Engineer: The target is a bacterial integrase catalytic domain-containing protein.

Target sequence: MKTMGLKSRIRALKYRSYKSGCVGMVANNILQRQFKANRPNQKWATDVTEFNVNGEKLYLSPIIDLFNGEIITFRIQRKLNYELVKEMLIHALAKLKRHEKPILHSDQGWQYQMAHYQQQLKQHGLIQSMSRKGNCLDNAVIESFFGILKSECFHGEKFQTIDELEKTIQEYIHYYNHERIKVKLQGLSPVQYRKQFLKTA

Starting binder: MITLYFKLEKDKVVFQIIKGKGILNVIIRKNSMKVYRVRGEDLERILKIIRRLKREHRGTLEELTLRILEEVARKFDIDIIPVN

The two are predicted to dock like this:
Amino acid sequence: MKTMGLKSRIRALKYRSYKSGCVGMVANNILQRQFKANRPNQKWATDVTEFNVNGEKLYLSPIIDLFNGEIITFRIQRKLNYELVKEMLIHALAKLKRHEKPILHSDQGWQYQMAHYQQQLKQHGLIQSMSRKGNCLDNAVIESFFGILKSECFHGEKFQTIDELEKTIQEYIHYYNHERIKVKLQGLSPVQYRKQFLKTA
Amino acid sequence: MITLYFKLEKDKVVFQIIKGKGILNVIIRKNSMKVYRVRGEDLERILKIIRRLKREHRGTLEELTLRILEEVARKFDIDIIPVN
Repeated sequence: MKTMGLKSRIRALKYRSYKSGCVGMVANNILQRQFKANRPNQKWATDVTEFNVNGEKLYLSPIIDLFNGEIITFRIQRKLNYELVKEMLIHALAKLKRHEKPILHSDQGWQYQMAHYQQQLKQHGLIQSMSRKGNCLDNAVIESFFGILKSECFHGEKFQTIDELEKTIQEYIHYYNHERIKVKLQGLSPVQYRKQFLKTA
Repeated sequence: MITLYFKLEKDKVVFQIIKGKGILNVIIRKNSMKVYRVRGEDLERILKIIRRLKREHRGTLEELTLRILEEVARKFDIDIIPVN
């Protein structure tokens, strides 16, 4: 009978490297290439989602990097007003290096049509992009993020207060960026993937 | 088919365990554990194993990780993929 030690048991559990799981994406590769980001801070998307706790509402407005799905910045508020998007944008722009000028994509929401929003993008040399009605290719990434966040930390959970939910969302986004394994990123978190990419580029 | 990804770091181990649309995410540190999940019967059974082993274990995170992998591999048809 063959007895295996600890290191040998880890070696025996080792499996083939995870390389590709993009089955079913082949049919639309041309459209996805038009919206694909090949580097960090090349294309960003933003949208707003709503949570309801005991009749009270909470709004989340993130910016997601289409390169790796990383949440660049976000804002959480109880009111759906321009401040939600304004503060998010100001913090995102402050993180950019001089040469980094991502395209910032959104739907046609009134908040993205505000003069201040558009002026801030123009002053920083960013191009604004908006979806046409019924076009959701770029929205799919941020909609997927909202779905993952809600299914993993909101649905099926009981929150007694809206402050409790806010803290949970903040903690989840940190986990999502730094610790959550993402299969399509070769098992790395978004931040780990970006750091690995920058080290070898 | 159940797939288990894990990443062992100096101060933590991170698991992501997937069956169909179900996902179990676990972060284990020396004195704490955090769980994020989409529900699923097999994934809840795996979570019970992880909680028990974490409670009983008196060694390193590496030793705990190996115990978890061995018990889950013994009880489930599972593909285990280390992430480095």

Analyst: All structures and binding changes here come from a model's prediction of each variant's interface, not from measurement.

Engineer: What does F6D do? Binder F6, on the first strand, has no steady contact with the target.

Analyst: It is predicted to be very damaging. The model cannot place this binder with confidence. Lost contacts don't explain that, but replacing a hydrophobic ring with a charge may destabilize the binder's fold.

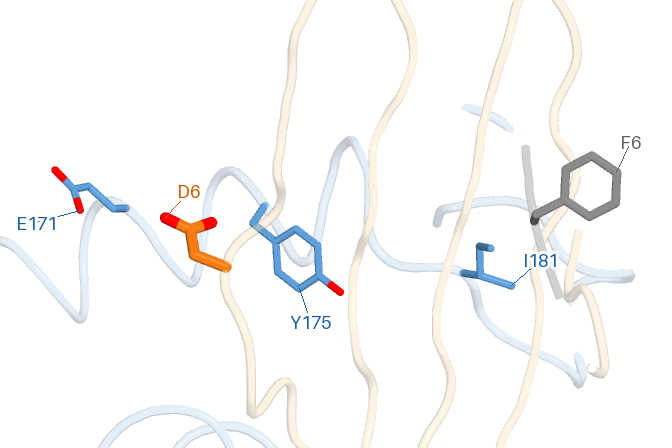
F6D overlaid on the earlier pose near target E171, Y175 and I181, with the old side chain gray, the new one orange and target residues blue. Dashes in these pictures mark polar contacts in a single prediction; the text counts only contacts that most of the models share.

Engineer: And I27V+I78V+P82R? Binder I27 rests against target Y175 and E179, while I78 and P82, on the fifth strand, make no lasting contact.

Analyst: Together they are predicted to strengthen binding greatly, and this becomes the working design. V27 touches only target Y175, and V78 and R82 still have no steady partner. The smaller valine may let the sheet sit better, but no single mutation can take the credit.

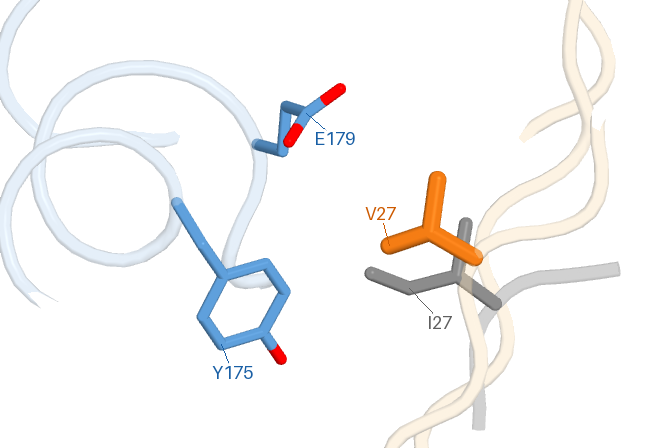
I27V beside target Y175 and E179.

Engineer: Binder Y36, on the fourth strand, lies against target E152, C153, Y172 and Y175. How does Y36H fare?

Analyst: It is less likely to bind, by the model. Histidine keeps the two target tyrosines but loses E152 and C153. Contacts appear elsewhere, including a backbone hydrogen bond from binder I80 to target R11, but the smaller, more polar ring probably fills its own site less well.

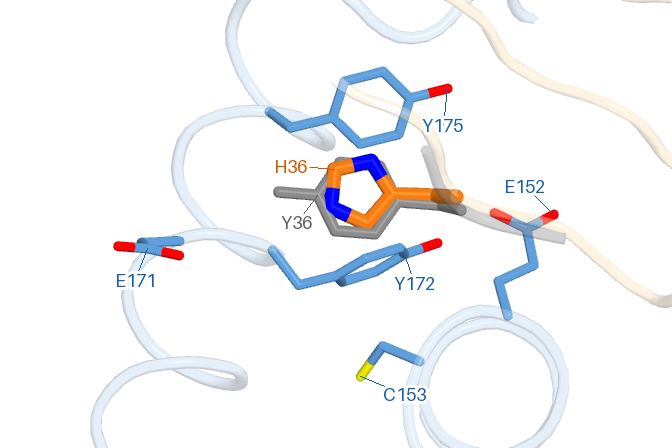
Y36H among target E152, C153, Y172 and Y175.

Engineer: What about V27Y+Y36V+I80E? Binder V27 and Y36 both touch target Y175, and I80 has no steady contact in the working design.

Analyst: The combination is predicted to be very harmful, leaving no reliable bound arrangement. Tyrosine may crowd position 27 while valine underfills the site at 36, though the new glutamate could also contribute.

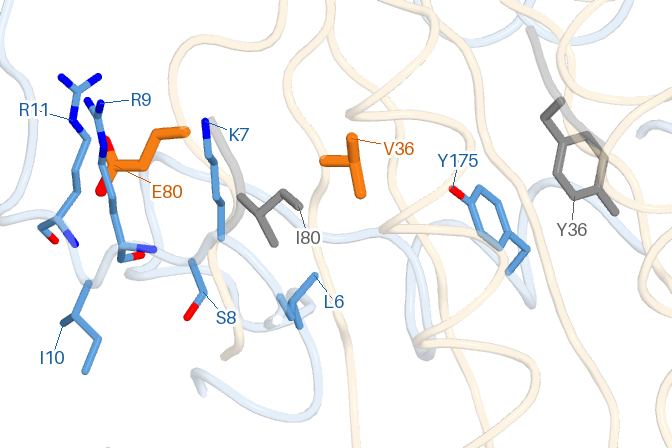
Y36V and I80E overlaid on the earlier pose, with target L6 through R11 and Y175.

Engineer: Y36F removes only the hydroxyl from the ring lying against target E152, C153, Y172 and Y175. Does that matter?

Analyst: It is predicted to be harmless but no improvement, so the working design keeps Y36. Phenylalanine retains those partners and also touches target E171, which suggests that the ring matters more than the hydroxyl.

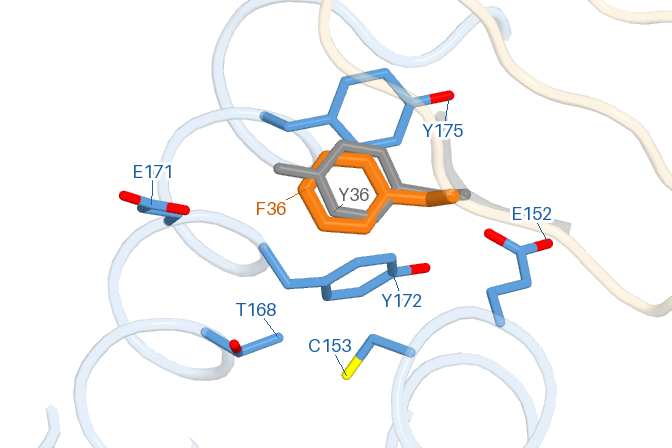
Y36F among target E152, C153, E171, Y172 and Y175.

Engineer: Consider K7R+N25F+R37A. Binder K7 hydrogen-bonds to target Q192, and N25 to target E152 and Y175. Binder R37 pairs its backbone with that of target E152 and forms a salt bridge with E157.

Analyst: This is predicted to weaken binding sharply. R7 adds hydrogen bonds to the target backbone, but F25 only presses against its partners, A37 hardly reaches target E152, and binder Y36 loses much of its packing. The polar links lost at 25 and 37 probably outweigh any gain.

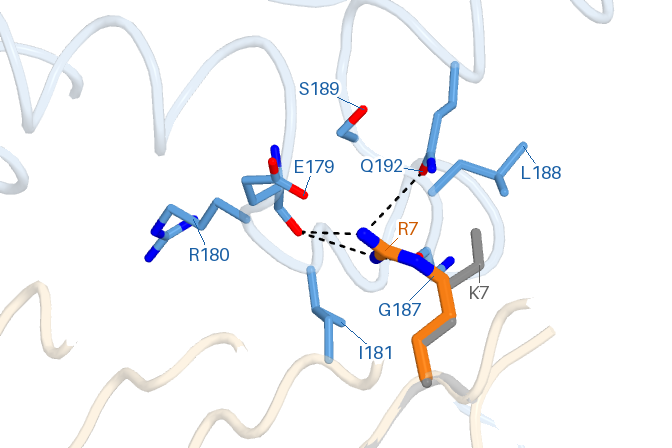
K7R near target E179, I181, G187 and Q192, with the old binder overlaid on the new pose.

Engineer: What happens with E9G+K12R+N25S? Binder loop residues E9 and K12 make a hydrogen bond to target Q192 and a salt bridge to E179, respectively, and N25 links target E152 and Y175.

Analyst: By the model, this variant is far less likely to bind. Its placement is uncertain, so new contacts can't be read. Serine may be too short to span asparagine's partners, and glycine may loosen the loop.

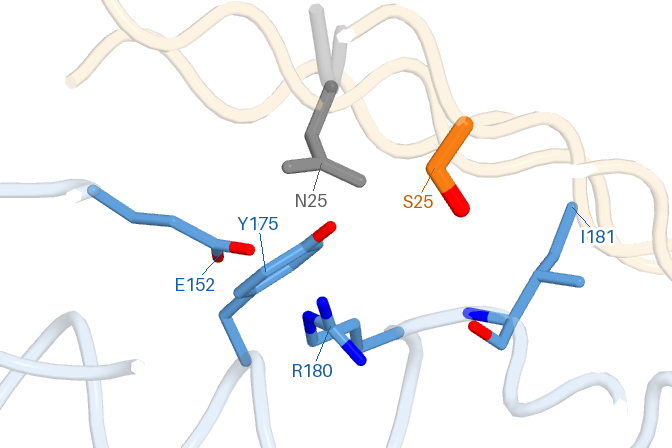
N25S overlaid on the earlier pose near target E152 and Y175.

Engineer: And K7E, at the binder's first-strand lysine that hydrogen-bonds to target Q192?

Analyst: The charge reversal is predicted to be severely damaging, and no convincing complex forms. Glutamate probably suits this spot poorly because it cannot donate hydrogen bonds to the target's nearby carbonyl oxygens.

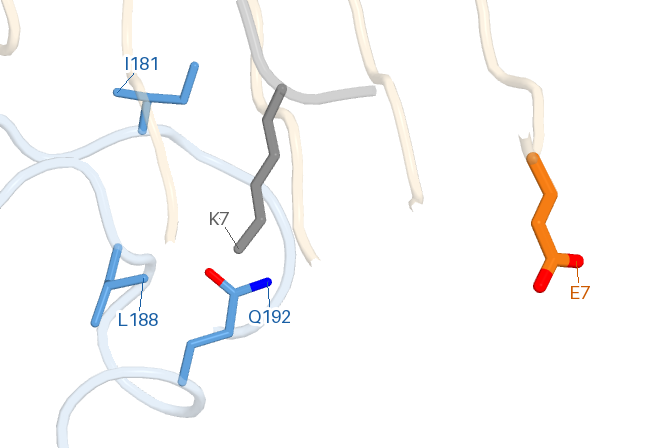
K7E overlaid on the earlier pose near target I181, L188 and Q192.

Engineer: How about I23R+N25H+R39H? Binder I23 touches target E152, N25 bonds to target E152 and Y175, and binder R39 holds the target's G156 backbone and E157 side chain.

Analyst: Predicted binding is much weaker. H25 keeps only the bond to target E152, R23 and H39 have no steady contacts, and binder R37 loses its backbone pairing and sits near the like-charged target R180. This edge of the interface seems to loosen, though the blame can't be divided.

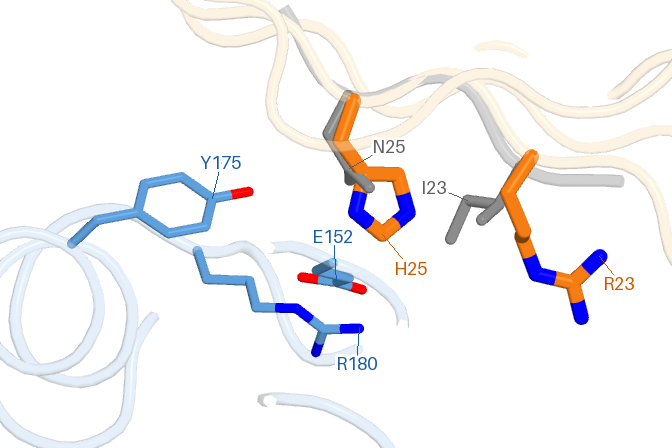
N25H and I23R near target E152, Y175 and R180, with the old binder overlaid on the new pose.

Engineer: Take K12M+V27I+N84F. Binder K12 forms a salt bridge with target E179, V27 touches target Y175, and the terminal N84 grazes target L188.

Analyst: These are predicted to be highly harmful, and the model settles on no trustworthy pose. Methionine cannot keep the salt bridge, and isoleucine undoes one of the carried mutations. Either could matter, as could the added phenylalanine.

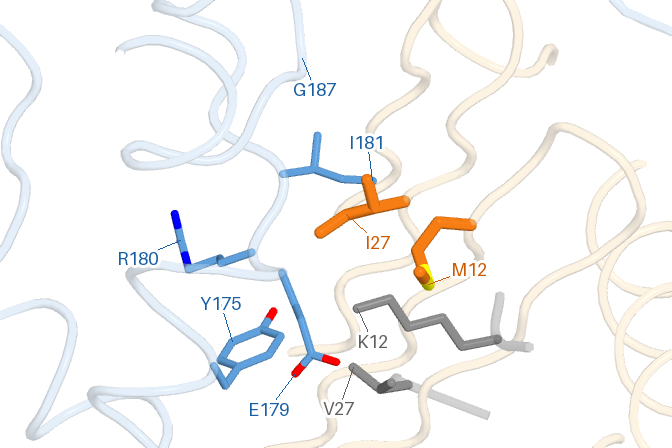
K12M and V27I overlaid on the earlier pose near target Y175 and E179.

Engineer: What does K7R do alone, replacing the lysine bonded to target Q192?

Analyst: It is predicted to be helpful and joins the working design. Arginine keeps target Q192, lies against I181 and hydrogen-bonds to the backbone of E179 and G187, although binder K12 loses its salt bridge. Its broad guanidinium group probably reaches several acceptors that lysine cannot serve at once. This also points to N25F, R37A or both as the trouble in the earlier combination.

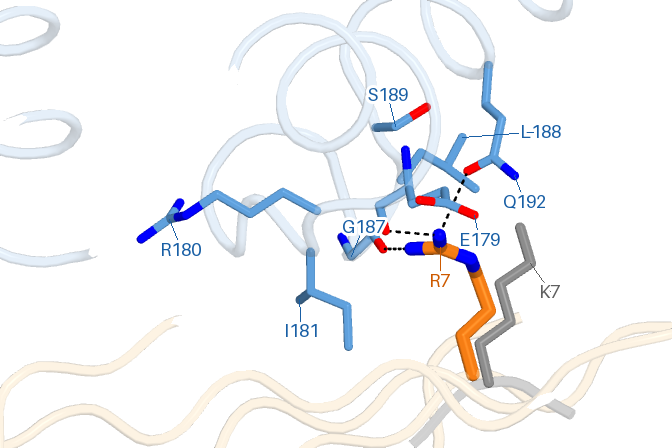
K7R with target E179, I181, G187 and Q192.

Engineer: From there, what about R7D+Y36F+R39K? Binder R7 has that network, Y36 sits against the target's helices, and R39 holds target G156 and E157.

Analyst: The model makes binding far less likely. The binder shifts, D7 only brushes target I181 and Q192, F36 keeps just the target tyrosines, and K39 has no steady partner. Since Y36F alone is tolerated in the earlier background, the arginine replacements are the likelier cause.

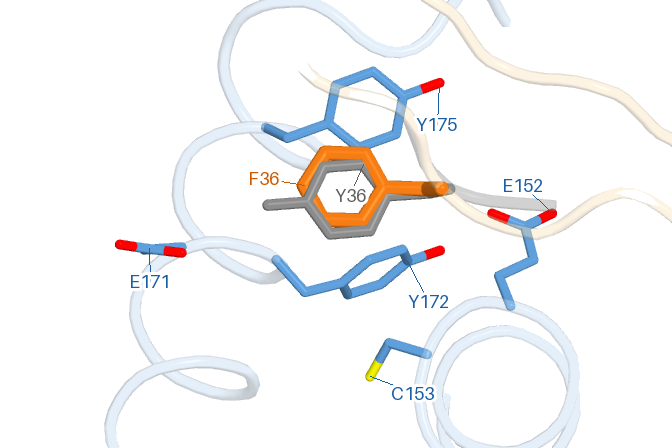
Y36F near target E152, C153, Y172 and Y175, with the old binder overlaid on the new pose.

Engineer: Y5R+R7V+R39K changes the same two arginines, plus binder Y5, which rests on target I181 and V183. What follows?

Analyst: A large weakening of binding is predicted. R5 scarcely reaches target V183, and neither V7 nor K39 holds a contact. Valine's side chain cannot hydrogen-bond, and lysine's charge alone may not replace arginine at 39, but neither effect is isolated.

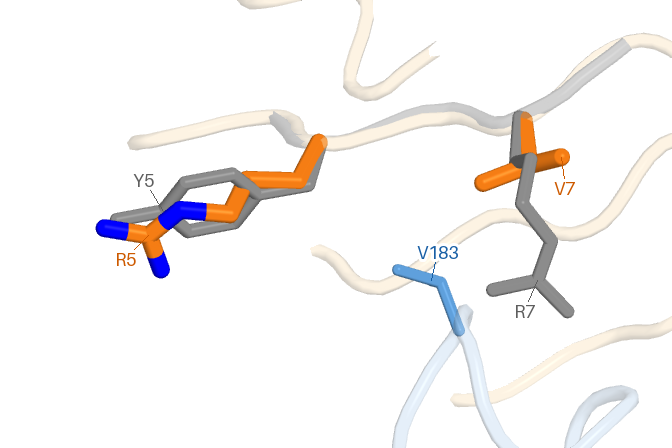
R7V and Y5R near target V183, with the old binder overlaid on the new pose.

Engineer: And Y36G, removing the side chain that meets target E152, C153, Y172 and Y175?

Analyst: That is predicted to be very damaging, with no dependable placement of the binder. Glycine probably leaves the site empty and may make the strand more flexible. This fits a trend in which phenylalanine suffices and histidine falls short.

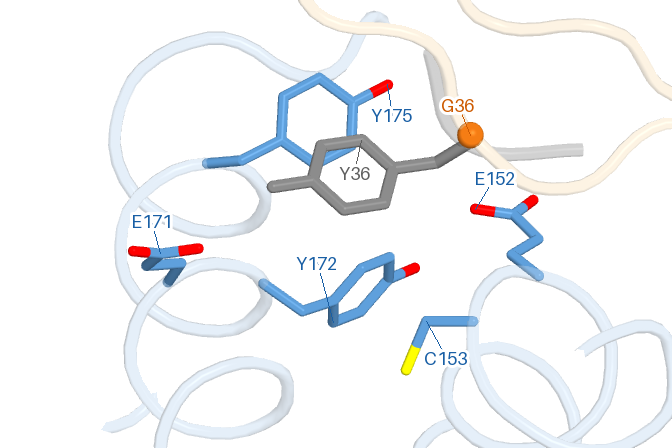
Y36G overlaid on the earlier pose among target E152, C153, Y172 and Y175.

Engineer: What about Y5T, replacing the binder ring that lies on target I181 and V183?

Analyst: It is predicted to be tolerated, with binding about unchanged, so Y5 stays. Threonine keeps target I181 but not V183. Binder R7 also loses its packing on target I181, and R37 its salt bridge. A small residue suited to strands apparently serves well enough here.

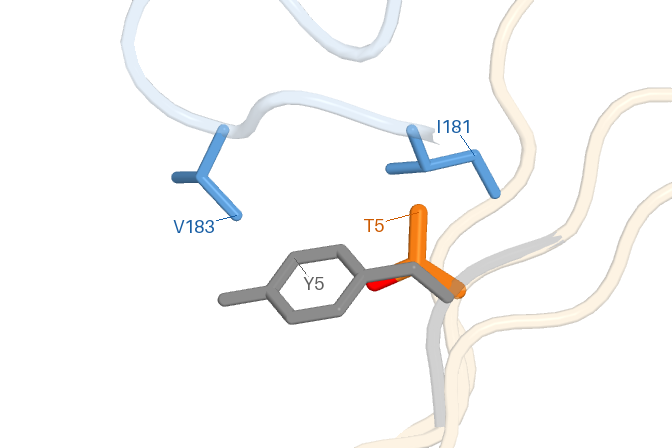
Y5T beside target I181 and V183.

Engineer: Binder V14, on the second strand, also touches target I181. How does V14H do?

Analyst: It is predicted to be strongly harmful. Histidine touches both target I181 and E179, but binder R7 and E9 lose their hydrogen bonds to target Q192, and K12 comes off target E179. The bulkier, more polar ring probably displaces its neighbors.

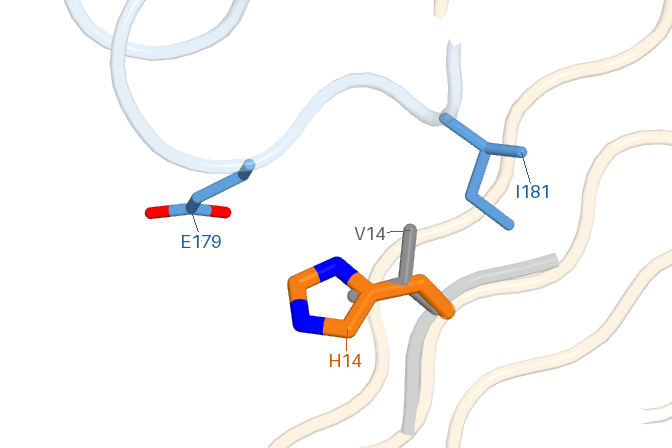
V14H near target E179 and I181, with the old binder overlaid on the new pose.

Engineer: Which design comes out best overall?

Analyst: The one carrying K7R+I27V+I78V+P82R, which the model places confidently and finds far more likely to bind than the start.

Its sequence is: MITLYFRLEKDKVVFQIIKGKGILNVVIRKNSMKVYRVRGEDLERILKIIRRLKREHRGTLEELTLRILEEVARKFDVDIIRVN

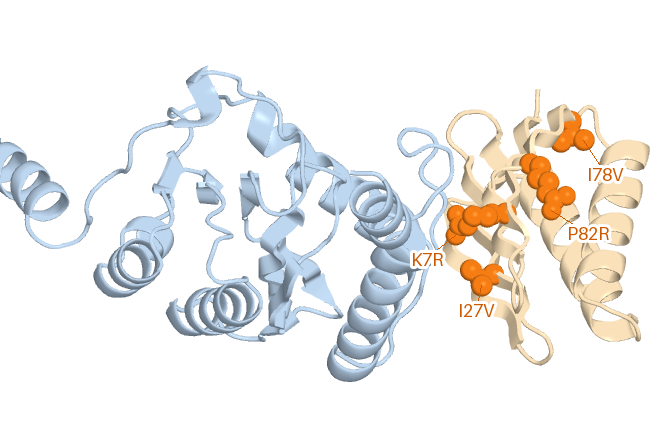
The whole final complex, with the target pale blue, the binder pale orange and the side chains that differ from the start as orange spheres.

Engineer: So what does this target want from a binder?

Analyst: The predictions favor a sheet with a large aromatic ring, tyrosine or phenylalanine, at binder position 36, against target E152, C153, Y172 and Y175. They also favor arginine at 7, donating hydrogen bonds to the target's E179 and G187 backbone and to Q192, and a compact hydrophobic residue at 14 against target I181. Position 5 is more forgiving.

Evidence from combined mutations, which is less certain, favors valine at 27 on target Y175, asparagine at 25 linking target E152 and Y175, lysine at 12 near target E179, and arginines at 37 and 39 facing target E157. The predictions argue against acidic residues at binder positions 6 and 7, histidine at 14, and shrinking or removing the ring at 36.